Q: How does this 66-residue minibinder sit on its target, a phage related protein from Clostridium?

Target: MLRKKTNFQSFQSSKGGRMIPLYFDMFDSEAWQSLSANAIKLYLHMLRKYAAKYVKGELLRCNKDNISMPRSEYLKFMAKNTFEKCVDELIDYGFIRIVEYKPMAGSRKVIIYGFNDMWKKYGTDKFHVKEEWKRAKHRSYI

Starting binder: GLSEDEQAEILFMVLSGMLDILDKYPNAKNAKEEIREVVKVMEKGISEEEAKKLIADFEESIKANS

A: All structures and binding outcomes here are computed predictions, not measurements. On binder helix 1, Leu11 meets target Phe24, and Leu19 lies against target Leu44, His45 and Arg48. Binder Asp20 and Asp23 form salt bridges with target Arg48 and Lys41, respectively.

On binder helix 2, Lys32 hydrogen-bonds to the target backbone, Ile35 touches target Ile40, and Arg36 pairs with target Asp28. Binder Val39 rests against target Phe24 and Phe27, and binder Glu43 against that same Phe24.

Q: Say we put p.Val39Ala into the binder. Gain, loss, or no real change?

A: A predicted gain, making this the baseline. The smaller side chain keeps target Phe27 but releases Phe24. The binder shifts, bringing its Phe12 and Leu15 against target Arg48, so trimming helix 2 may let helix 1 settle better.

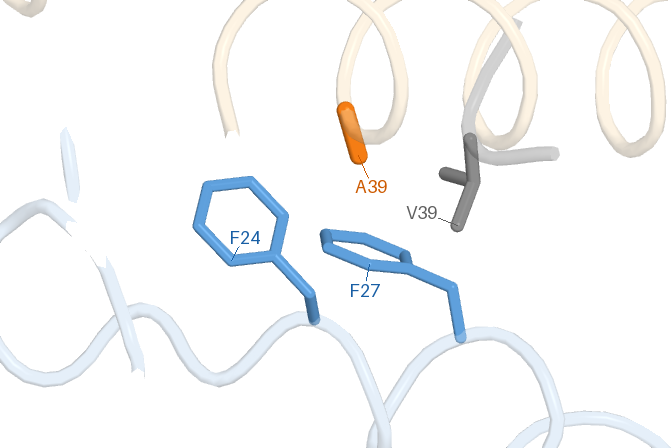
The p.Val39Ala site, with the old side chain gray, the new one orange, and target Phe24 and Phe27 blue. Dashes in these pictures mark polar contacts in a single prediction; the description keeps to bonds found in a majority of the models.

Q: Is it correct to say that p.Ser16Asn outperforms the baseline?

A: No, it is predicted to underperform. Both side chains hydrogen-bond from helix 1 to target Arg48, but binder Phe12 loses its contact with that arginine. The larger amide may disturb the neighboring packing.

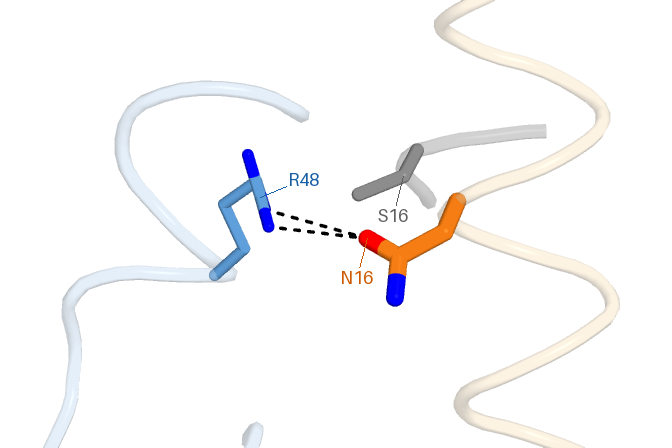
The p.Ser16Asn site beside target Arg48.

Q: Can p.Glu9Gly + p.Phe12Asp + p.Lys32Arg be regarded as beneficial?

A: No, it is modelled as detrimental. On helix 1, position 9 loses target Val55, and position 12 trades packing against target Arg48, Ala51 and Ala52 for a salt bridge to Arg48. Binder Arg32 keeps the backbone hydrogen bond to target Gln33 but loses the one to Leu35. The pose also moves, and no single mutation can be blamed.

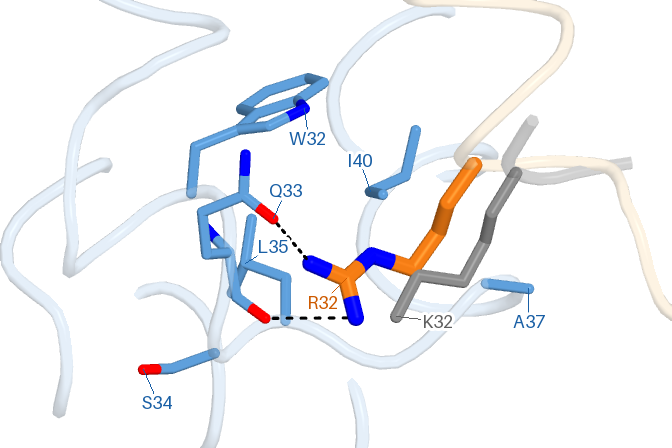
The p.Lys32Arg site with target Gln33, Leu35 and Ile40.

Q: Is the binder improved by p.Asp5Glu + p.Leu11Asp + p.Ala31Ile?

A: It appears so, with a large predicted gain, and all three join the baseline. Position 5 loses a faint contact with target Tyr54. Position 11, which by now lies against target Phe11 and Ile20, only grazes target Pro21 as aspartate. On helix 2, the new Ile31 reaches target Ala37, and binder Ile35 gains target Phe27 as the pose adjusts. Better helix 2 packing is a plausible cause, though the mutations are not separated.

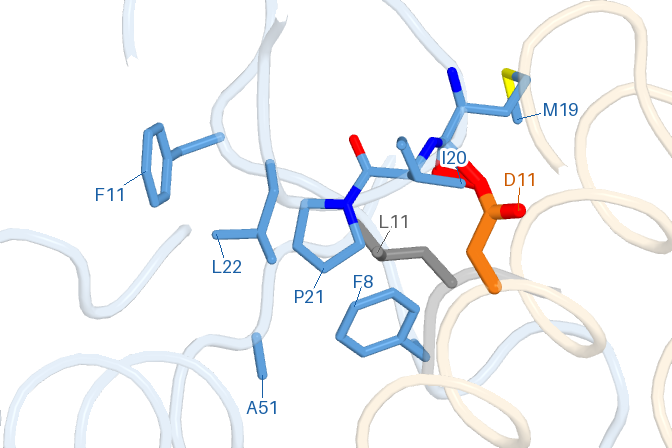
The p.Leu11Asp site with target Phe11, Ile20 and Pro21.

Q: Does p.Ile35Tyr hurt predicted binding?

A: Yes, predicted binding suffers badly. Binder Ile35 sits against target Phe27, whereas the tyrosine variant cannot be placed reliably. A bulky ring with a polar hydroxyl may not fit this hydrophobic spot.

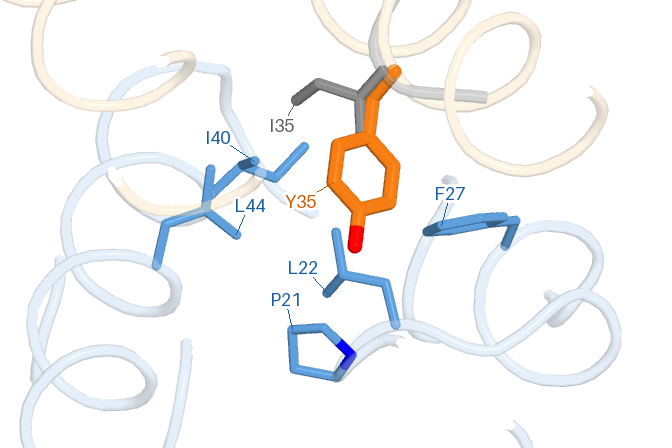
The p.Ile35Tyr variant laid onto the baseline pose, near target Phe27, Ile40 and Leu44.

Q: Would the p.Glu43Ser variant be expected to bind less well than the baseline?

A: Yes, much weaker binding is predicted, and no dependable pose emerges. Glutamate's methylene groups can pack against a ring, and serine is probably too short to reach target Phe24 from helix 2.

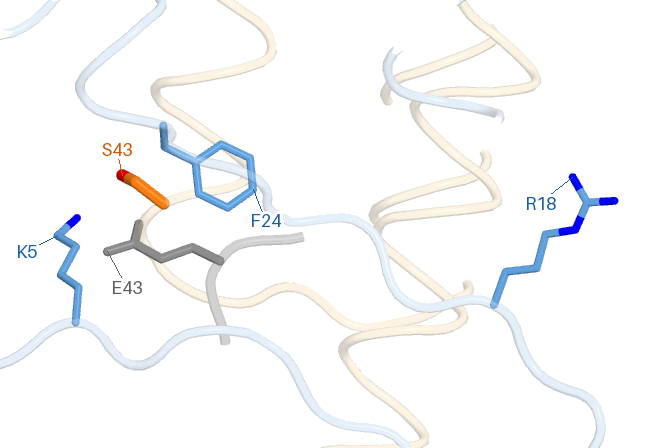
The p.Glu43Ser site with target Arg18 and Phe24.

Q: Suppose we introduce p.Glu9Asp + p.Phe12Met + p.Ile31Ala. Gain, loss, or neither?

A: A large predicted loss. In the baseline, binder Glu9 hydrogen-bonds to the backbone of target Lys5, binder Phe12 meets target Arg3 and Arg48, and binder Ile31 meets target Ala37. The variant's placement is uncertain, so which disruption matters most is unknown.

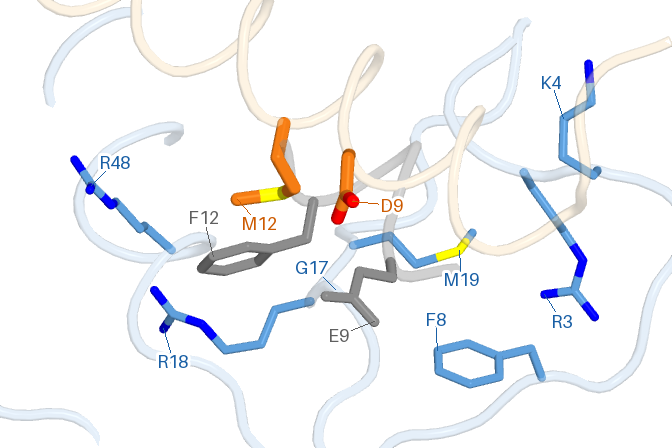
The p.Phe12Met + p.Glu9Asp sites with target Arg3 and Arg48.

Q: Is it fair to say that p.Ala39Met outperforms the baseline?

A: No, its computed binding is weaker. Methionine touches target Phe24 and Phe27, as alanine now does, but the binder moves. Since alanine also beats valine, this position seems to favor a small side chain that lets helix 2 approach the rings.

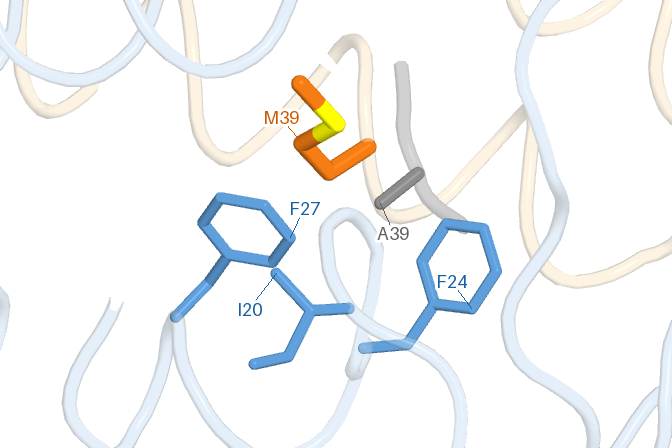
The p.Ala39Met site with target Ile20, Phe24 and Phe27.

Q: Can p.Glu5Phe + p.Leu15Ala + p.Ile31Val be considered helpful?

A: No, it is predicted to be strongly detrimental, leaving no trustworthy pose. Binder Glu5 has no stable partner, but Leu15 lies against target Leu44, Leu47 and Arg48, and binder Ile31 against target Ala37. Shrinking both plausibly removes useful hydrophobic surface, although the individual effects are unresolved.

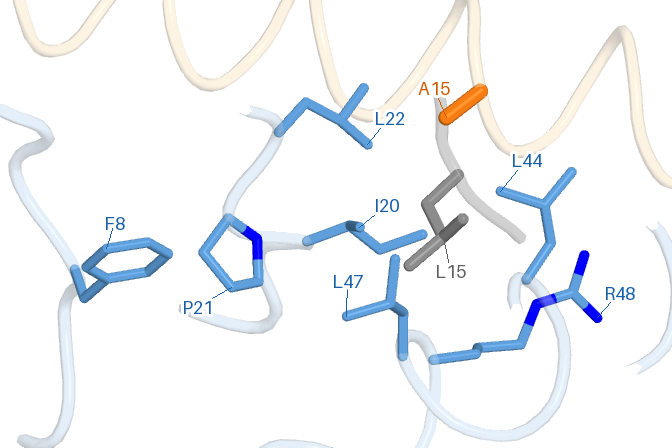
The p.Leu15Ala site with target Leu44, Leu47 and Arg48.

Q: Is the binder improved by p.Leu22Pro?

A: It appears not; predicted binding worsens sharply, with no clear placement. Binder Leu22 only brushes target Lys41 and Leu44, so its contacts explain little. Proline may distort helix 1, and losing leucine's bulk could matter too.

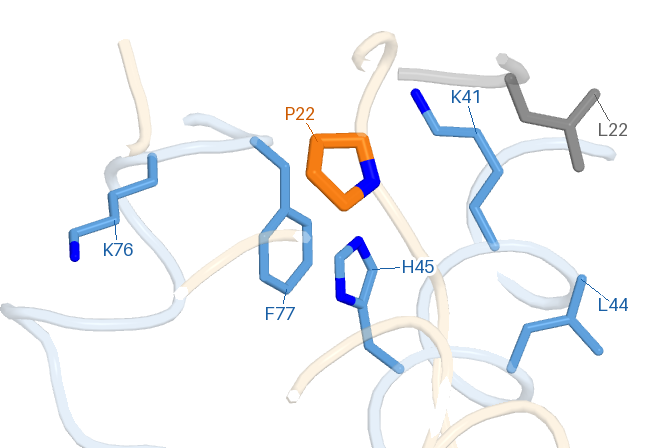
The p.Leu22Pro variant laid onto the baseline pose, near target Lys41 and Leu44.

Q: Does p.Leu19Val hurt modelled binding?

A: No, it is predicted to help, and it enters the baseline. Valine keeps the same target partners, Leu44, His45 and Arg48, while the pose shifts. Those contacts do not explain the gain, though a shorter side chain might seat helix 1 more comfortably.

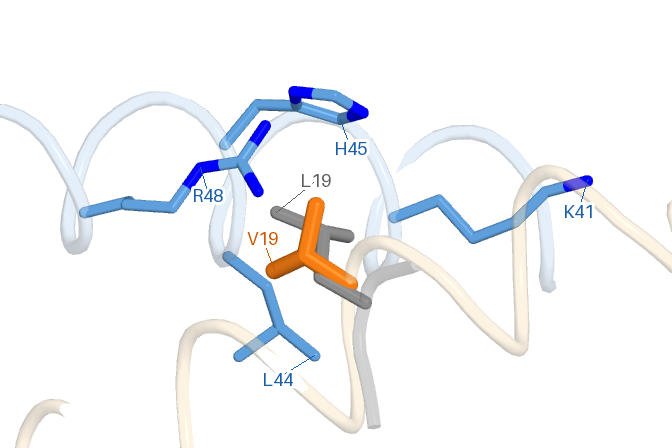
The p.Leu19Val site with target Leu44, His45 and Arg48.

Q: Is weaker binding expected from p.Asp23Asn + p.Ile31Val + p.Glu43Asp?

A: Yes, far weaker binding is expected, without a reliable pose. The mutations neutralize the hydrogen-bond partner of target His45 and shorten the side chains touching target Ala37 and Phe24. Any of them could contribute.

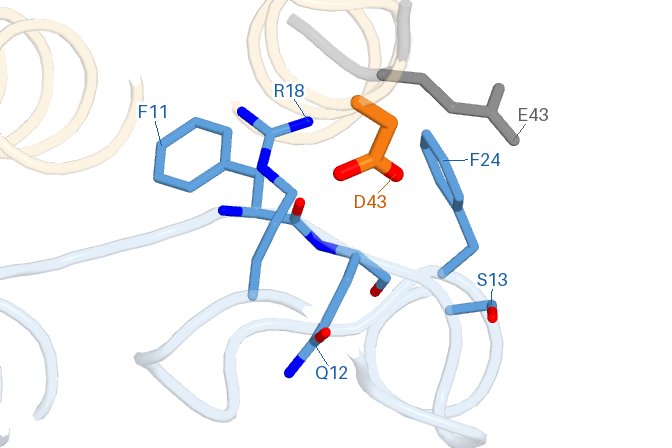
The p.Glu43Asp site, with the variant laid onto the baseline pose, near target Arg18 and Phe24.

Q: Say we add p.Gln7Phe + p.Glu9Asp + p.Lys40Glu. Gain, loss, or no real change?

A: No real change is predicted, so the baseline stays. Binder position 7 loses target Arg18, position 9 has no lasting contact either way, and Glu40 on helix 2 gains target Phe24. In the shifted pose, binder Glu4 reaches target Lys15, and binder Ala8 meets target Gly17 and Arg18. Gains and losses may cancel.

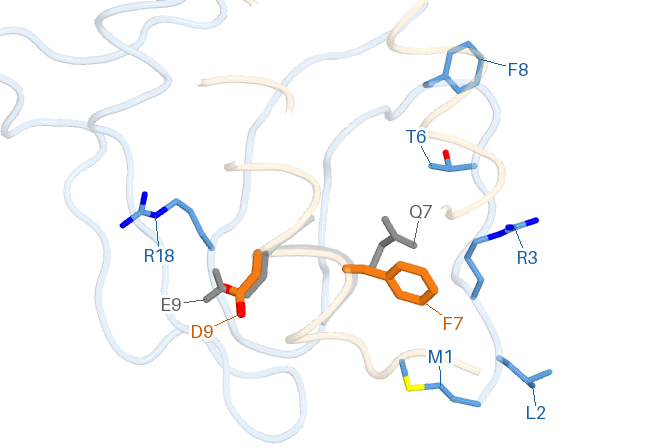
The p.Gln7Phe + p.Glu9Asp sites with target Arg3, Phe8 and Arg18.

Q: Is it correct that p.Ile31Arg outperforms the baseline?

A: No, its predicted binding falls far short, and its position is unresolved. Isoleucine offers target Ala37 a compact, nonpolar partner. Arginine is long and charged, and might also be repelled by nearby target Lys41.

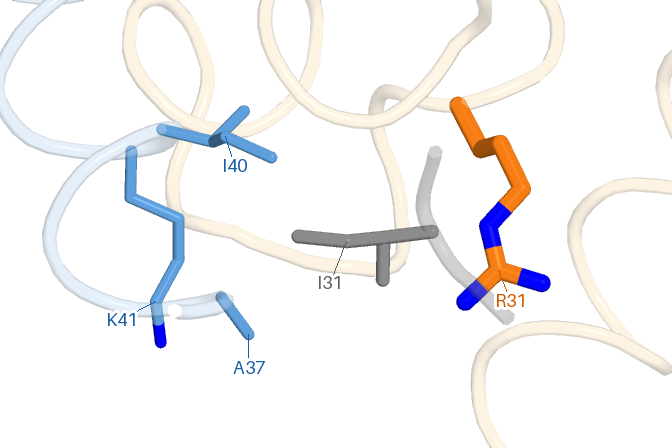
The p.Ile31Arg variant laid onto the baseline pose, near target Ala37, Ile40 and Lys41.

Q: Can p.Leu22Ala be regarded as beneficial?

A: No, it is computed to be very harmful. Binder Leu22 now rests against target Lys41, and the variant has no convincing pose. Alanine suits helices yet fares badly, like proline, suggesting that leucine's bulk itself supports the interface or the binder's fold.

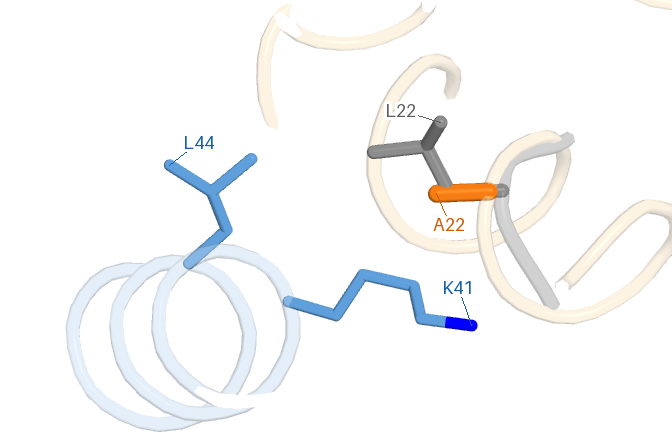
The p.Leu22Ala site with target Lys41 and Leu44.

Q: Is the binder improved by p.Ser16Glu?

A: It appears not; modelled binding worsens. Binder Ser16 now only skims target Arg48, while glutamate forms a salt bridge with it. That contact does not explain a loss, but asparagine also does worse, so larger side chains may crowd this busy spot.

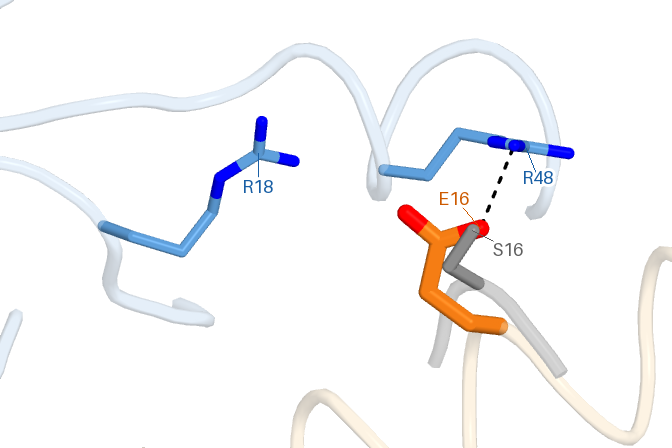
The p.Ser16Glu site with target Arg18 and Arg48.

Q: Which variant ranks highest overall?

A: The one carrying p.Asp5Glu + p.Leu11Asp + p.Leu19Val + p.Ala31Ile + p.Val39Ala. It is predicted to bind far better than the start, with a confidently modelled interface.

Its sequence: GLSEEEQAEIDFMVLSGMVDILDKYPNAKNIKEEIREVAKVMEKGISEEEAKKLIADFEESIKANS

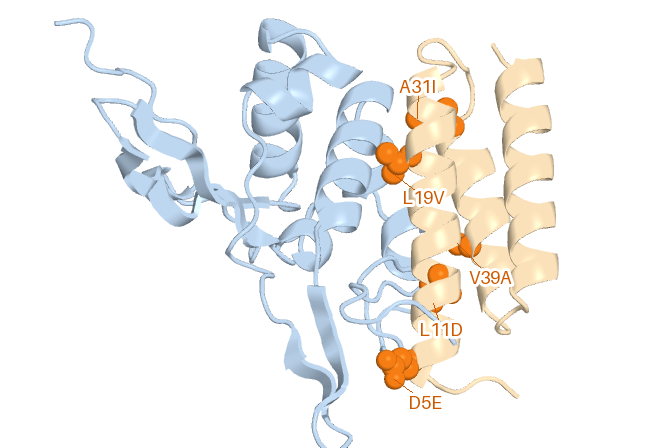
The final complex, with the target pale blue, the binder pale orange, and side chains that differ from the start as orange spheres.

Q: What does this target want from a binder?

A: The predictions favor closely sized hydrophobic side chains on both helices. On binder helix 1, Leu15 and a compact Val19 cover the area around target Leu44 and Arg48, supported by binder Phe12, a small Ser16 and a full-sized Leu22. On helix 2, they favor Ile31 against target Ala37, with binder Ile35, a small Ala39 and a long Glu43 over target Phe24 and Phe27.

Polar contacts complete the interface, though none of these is varied alone: binder Asp20, Asp23 and Arg36 engage target Arg48, His45 and Asp28, respectively, and binder Lys32 bonds to the target backbone.

The predictions argue against extra bulk at binder positions 16, 35 and 39, arginine at 31, alanine or proline at 22, and serine at 43. Neither variant that adds a salt bridge to target Arg48 improves predicted binding, suggesting that fit matters more there than added charge.